The target is an SBBP repeat-containing protein from Leptospira interrogans, possibly a single domain of it: LDQALSGTQDLFVTKYDTGGNKQWTRLLGVAGQITQANGIASDSSGNTYLTGRTSGSLDGQALSGTQDLFVTKYDSGGNKQWTRLLGIAGVSTTAYGITSDSLGDLYSTGITSGNLDGQILTGTQDLFVLKYR

The starting design is a 64-residue minibinder: QLERRPYEYKDKKGNLKAVATAMVLPNGDYIVAGRIIKDEDDDDDLEELEAFLRRLLEERRRRQ

Backbone model:
């Protein structure tokens, strides 16, 4: 690895071929902050999607809550394509799982204690499923 | 099929250094992802992660 840790915890992702040969490794984090990947998905084009939580402005994306969920896409060569955050002011939002369907849509699941994406939540922590195009 | 439980790596003092999960792709490639925890002396953190990943890969091959 030729990369340095940025935060107190950084996400990492490593791809291996069928023979167990490392294809690429990446780190991503925010100085002084926590970023962790909890779920992995892939599509038929070989893209890798990671979801989890971050307490910082991951990949330059504005943080809304105390911790936001994120989704980060890497192509088959390990090139970061985009990062998206979703959160709610004053609360923590975490994604634990992510999957793709045969149409190329992404779905993530997790827990939040606030109104996510305009939906009004009534509990202290509620389970969510989010769809991305 | 994916393992449901994450893999944990602890340093020589027993401190948690990494937590990882894995996904096997349809073509047999696979992805390992998670988090690595920085400590005060970080000059060998990346080497420790690499050693952990190698051991994880070897264990997976033995189970095939």
């Amino acid at each position: 690895l030729d990369q340095a840790l940025s935060g107190t915890q950084d996400l990492f992702v490593t791809k291996y071929d069928t023979g167990g040969n490392k294809q690429w490794t990446r780190l991503l984090g925010v100085a002084g902050q926590i970023t962790q990947a909890n779920g992995i998905a892939s599509d038929s084009s070989g893209n890798t999607y990671l979801t989890g939580r971050t307490s910082g402005s991951l990949d330059g994306q504005a943080l809304s809550g105390t911790q936001d969920l994120f989704v980060t896409k890497y192509d088959s060569g390990g090139n970061k394509q985009w990062t998206r955050l979703l959160g709610i002011a004053g609360v923590s939002t975490t994604a634990y799982g992510i999957t793709s369907d045969s149409l190329g849509d992404l779905y993530s699941t997790g827990i939040t204690s606030g109104n996510l994406d305009g939906q009004i939540l009534t509990g202290t922590q509620d389970l969510f499923v989010l769809k991305y195009r | 099929q994916l393992e449901r439980r994450p893999y944990e790596y602890k340093d020589k003092k027993g401190n948690l250094k990494a937590v990882a999960t894995a996904m096997v792709l349809p073509n047999g490639d696979y992805i390992v992802a998670g988090r690595i925890i920085k400590d005060e002396d970080d000059d060998d953190d990346l080497e420790e992660l690499e050693a952990f990943l190698r051991r994880l890969l070897e264990e997976r091959r033995r189970r095939q």

The site consists of target strands carrying F12, T14, Y16, Q36 and I40, and loops carrying L5, T8 and K22. Binder strands 3 and 4 pair with the target's backbone, while strand 2 and the helix add side-chain contacts.

All structures and binding effects here are predicted by computer, not measured in a laboratory. Each variant mutates the template, the best binder so far, and is compared with it.

## Variant 1

What does V32W+R61Q do, in strand 3 and the helix?

Result: The pair is predicted to be tolerated, and the template stays. Binder W32 keeps valine's backbone hydrogen bond with target T14 and its packing on Y16, but loses F12. Binder Q61 bonds to the backbone of target T18, where arginine had no steady contact. Gain and loss may offset each other.

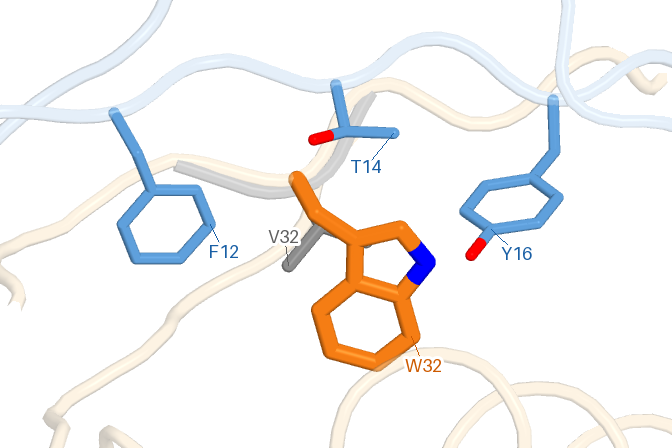
V32W beside target F12, T14 and Y16, with the old side chain gray, the new one orange and the target's residues blue. Each close-up shows one of several predicted models, with close polar atoms joined by dashes; some don't hold up in repeat predictions, and the text doesn't count them.

## Variant 2

How does R5I+L53T fare, in a loop and the helix?

Result: This is a better predicted binder and becomes the template. Binder residue 5 has no steady target contact before or after. Position 53 shifts from target F12 and T14 to Y16. A small, partly polar threonine may suit that tyrosine's surroundings, though neither mutation is tested alone.

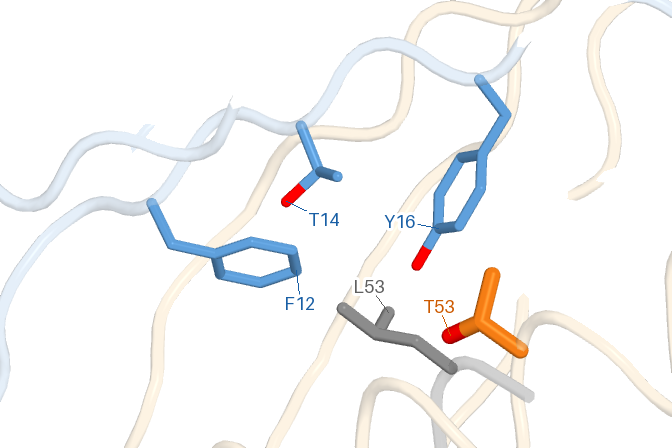
L53T with target F12, T14 and Y16.

## Variant 3

What follows from I36M+E50P, in strand 4 and the helix?

Result: The modelled interface deteriorates sharply. Binder M36 retains isoleucine's packing on target L5 and F12 and its backbone bond with D10. Binder P50 gives up glutamate's salt bridge with target K22 and only grazes Y16. Proline also lacks the amide hydrogen that stabilizes a helix, making it the likelier cause.

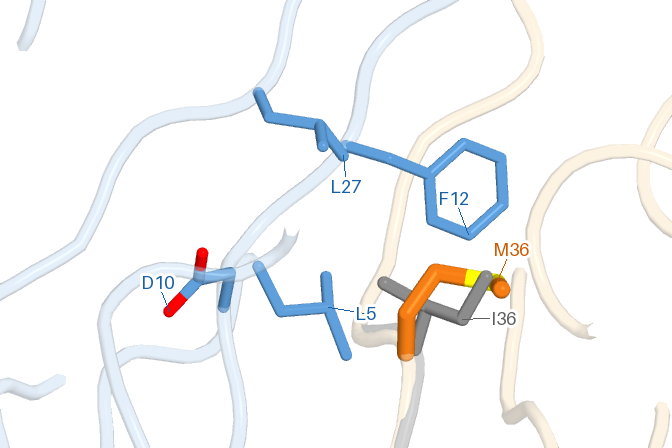
I36M with target L5, D10, F12 and L27.

## Variant 4

How does V32L+R54Y compare, in strand 3 and the helix?

Result: It is a poorer predicted binder. Binder L32 holds target T14 and Y16 but loses F12, a loss tolerated in variant 1. That points tentatively to binder position 54, where arginine's packing on target Y16 gives way to a hydrogen bond from the binder's backbone.

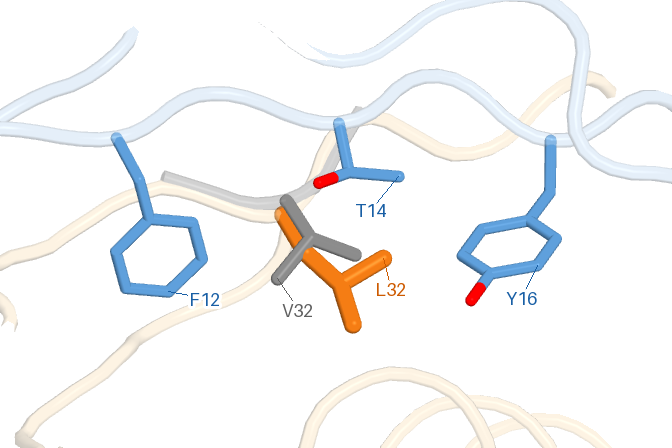
V32L with target F12, T14 and Y16.

## Variant 5

What is the effect of D29W+T53F, in strand 3 and the helix?

Result: These mutations are predicted to weaken binding. Binder W29 spreads across target K15, Y16, D17 and Q23, but loses aspartate's hydrogen bond to the T18 backbone. Binder F53 packs on target Y16 as threonine did. Broader coverage may not repay the lost polar contact.

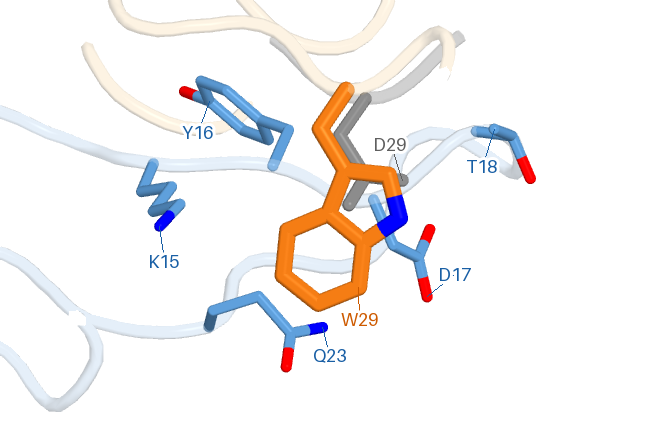
D29W with target K15, Y16, D17, T18 and Q23.

## Variant 6

What happens with D29P+I37W, in strands 3 and 4?

Result: The combination is predicted to be severely damaging. Binder P29 keeps target K15 but loses D17 and the T18 bond. Binder W37 packs on target Q9 as before, yet its neighbors I36 and K38 lose their packing on target L5 and T8. Either mutation could be disturbing the paired strands.

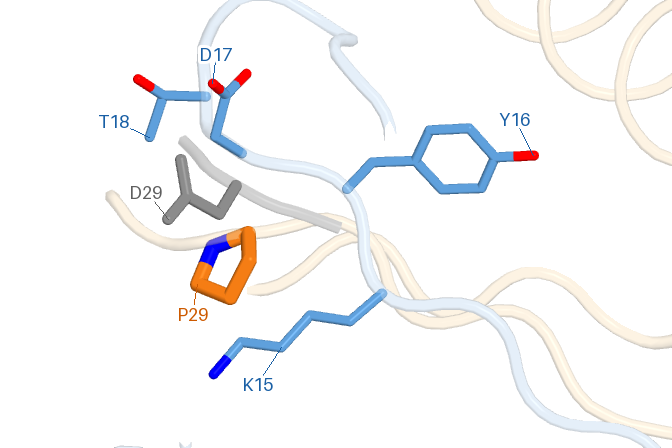
D29P with target K15, Y16, D17 and T18.

## Variant 7

Where does V19F+R54T lead, in strand 2 and the helix?

Result: It gives a far poorer predicted binder. Binder residue 19 only brushes target F12 before and after, while T54 keeps little of arginine's contact with target Y16. These modest shifts do not explain so large a drop; strain within the binder is one possibility.

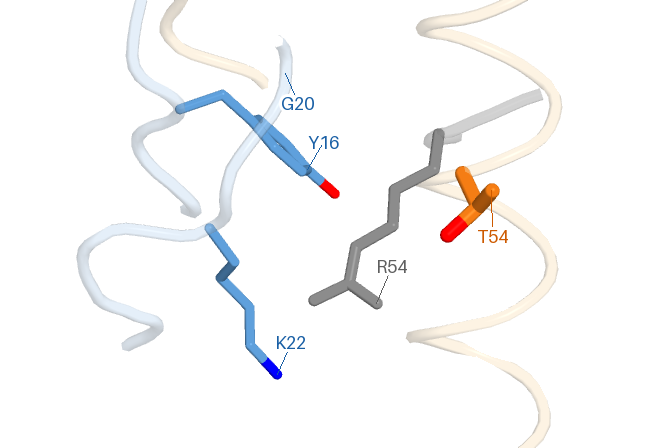
R54T with target Y16, G20 and K22.

## Variant 8

How does the binder respond to D29L+I36L, in strands 3 and 4?

Result: Binding is predicted to weaken greatly. Binder L29 keeps target D17 but loses K15 and the T18 bond, which its hydrocarbon side chain cannot make. Binder L36 holds target L5 and D10 but loses F12. Isoleucine branches next to the backbone, a shape that favors strands, so both mutations may contribute.

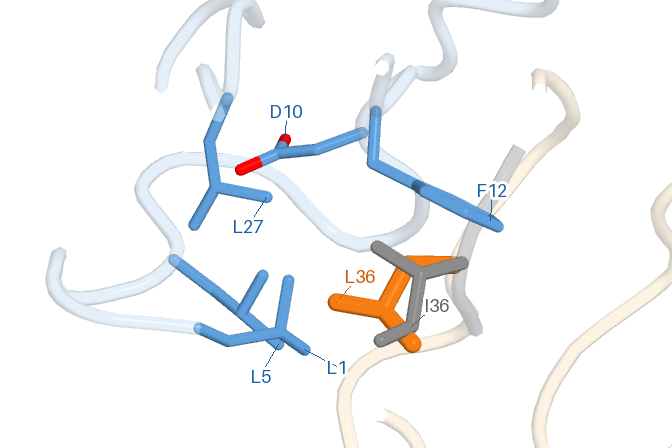
I36L with target L1, L5, D10, F12 and L27.

## Variant 9

What comes of V32I+R35W, in strands 3 and 4?

Result: The modelled interface improves, and this becomes the template. Binder I32 keeps target T14 and Y16 but loses F12. Binder W35 gives up arginine's hydrogen bonds to target Q9 and Q36 while still packing on both. A broad ring may suit the glutamines' flat amides, although the mutations' shares cannot be separated. Elsewhere, binder D29 gains a salt bridge with target K15, and T53 reaches F12.

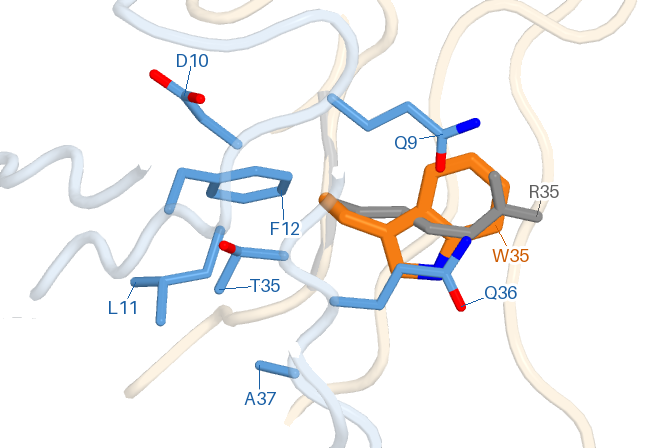
R35W with target Q9, D10, L11, F12, T35, Q36 and A37.

## Variant 10

What does W35Y+E50D do, in strand 4 and the helix?

Result: Predicted binding is about unchanged, so the template stays. Binder Y35 packs on target Q9 and Q36 as tryptophan did, and the shorter D50 still forms a salt bridge with target K22. Preserving the ring and the charge appears sufficient.

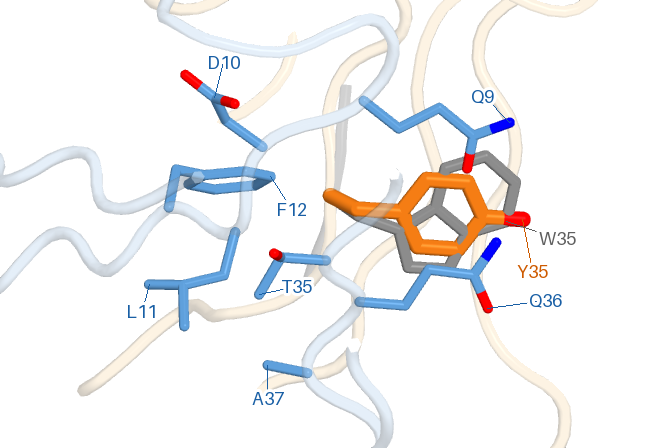
W35Y with target Q9, D10, L11, F12, T35, Q36 and A37.

## Variant 11

How does V19P+W35Y fare, in strands 2 and 4?

Result: The modelled interface deteriorates badly. Binder Y35 retains target Q9 and Q36. Binder P19 loses valine's faint contact with target F12, and neighboring A20 loses F12 too. Since Y35 was tolerated in variant 10, proline is the probable cause, perhaps by disrupting strand 2's backbone bonding.

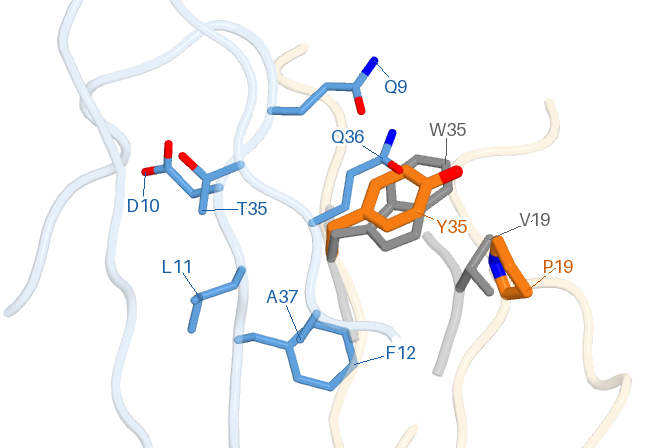
W35Y and V19P with target Q9, D10, L11, F12, T35, Q36 and A37.

## Variant 12

What follows from L2S+W35Y, in a loop and strand 4?

Result: Both are predicted to be tolerated, leaving the template in place. Binder position 2 makes no steady target contact as leucine or serine, which may explain its indifference. Binder Y35 again preserves the packing on target Q9 and Q36.

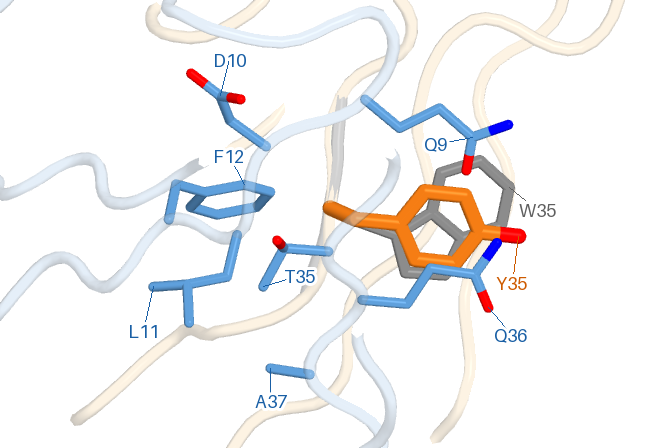
W35Y with target Q9, D10, L11, F12, T35, Q36 and A37.

## Variant 13

How does A18I+W35Y compare, in strands 2 and 4?

Result: It is about as good a predicted binder as the template, which stays. Binder I18 reaches target F12, where alanine had no steady contact, and Y35 keeps Q9 and Q36. Binder I32 also gains F12 while I36 loses it, so packing on that ring may simply be redistributed.

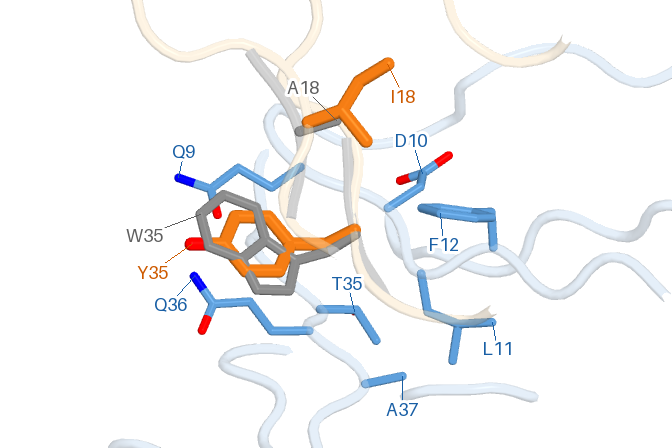
W35Y and A18I with target Q9, D10, L11, F12, T35, Q36 and A37.

## Variant 14

What is the effect of W35Y+L49F, in strand 4 and the helix?

Result: This pair is predicted to be damaging. Binder Y35 keeps target Q9 and Q36, and F49 packs on target F12 as leucine did, but binder D45 loses target L5. Given the tolerance of Y35 elsewhere, the bulkier F49 is the likelier cause, possibly by displacing the helix.

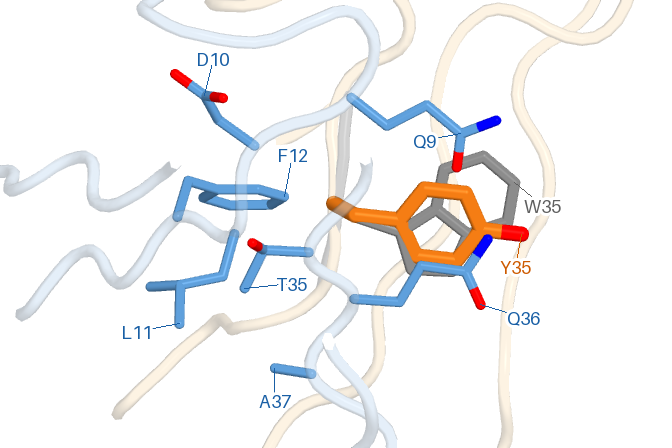
W35Y with target Q9, D10, L11, F12, T35, Q36 and A37.

## Variant 15

What happens with I32N+R54P, in strand 3 and the helix?

Result: Predicted binding weakens. Binder N32 keeps the backbone bond with target T14 but trades Y16 for F12. Binder P54 packs on target Y16 and G20 in place of hydrogen bonds to both, and D29 loses its salt bridge with target K15. A polar residue among aromatic rings and a proline within a helix are both plausible costs.

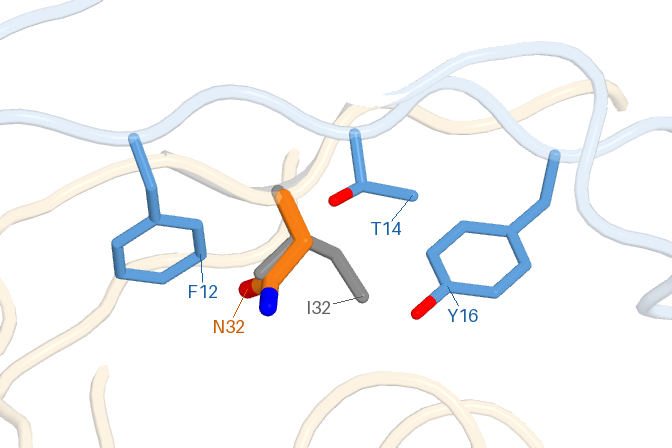
I32N with target F12, T14 and Y16.

## Variant 16

Where does W35N+R54H lead, in strand 4 and the helix?

Result: The variant is a poorer predicted binder. Binder N35 hydrogen-bonds to target Q9 and packs on Q36, but offers less surface than tryptophan. Binder H54 loses the bonds to target Y16 and G20, only skimming Y16. Either loss could matter.

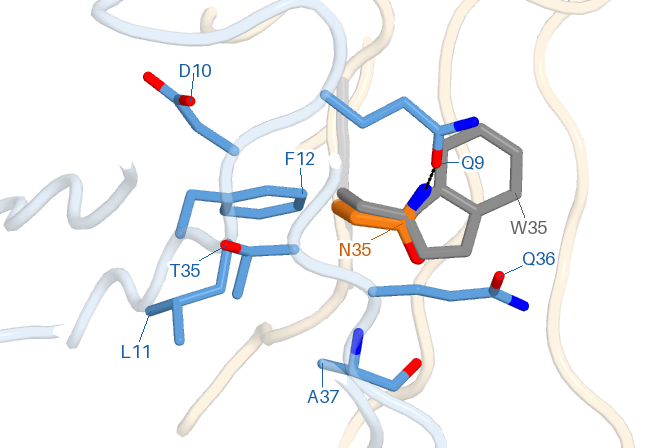
W35N with target Q9, D10, L11, F12, T35, Q36 and A37.

## What this target wants from a binder

The best design is variant 9, carrying R5I+V32I+R35W+L53T, a far better predicted binder than the start, with a confidently modelled interface: QLERIPYEYKDKKGNLKAVATAMVLPNGDYIIAGWIIKDEDDDDDLEELEAFTRRLLEERRRRQ

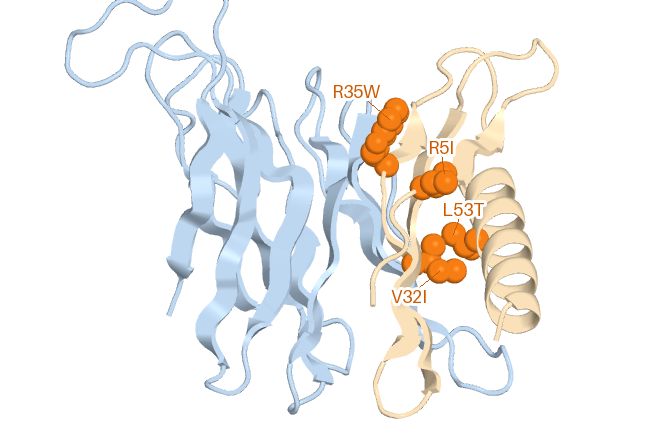
The whole final complex, with the target pale blue, the binder pale orange and side chains that differ from the start as orange spheres.

The predictions favor an intact strand pairing, with binder positions 30, 32, 34, 36 and 38 bonding to the backbone of target Y16, T14, F12, D10 and T8. Around it, they favor hydrophobic binder side chains: isoleucine at 32 against target Y16, isoleucine at 36 against L5 and F12, and leucine at 49 against F12. Binder T21, M23, I31 and A33 cover target I40, though none was varied.

Binder position 35 does best with tryptophan or tyrosine over target Q9 and Q36. The favored polar residues are aspartate at 29 for target K15 and T18, an acid at 50 for K22, threonine at 53 for Y16, and arginine at 54 for Y16 and G20.

The predictions discourage prolines in the strands or helix, phenylalanine at binder 49 or 53, and replacing binder V19, D29, I36 or R54. Because every mutation came paired with another, these single-position preferences remain inferences.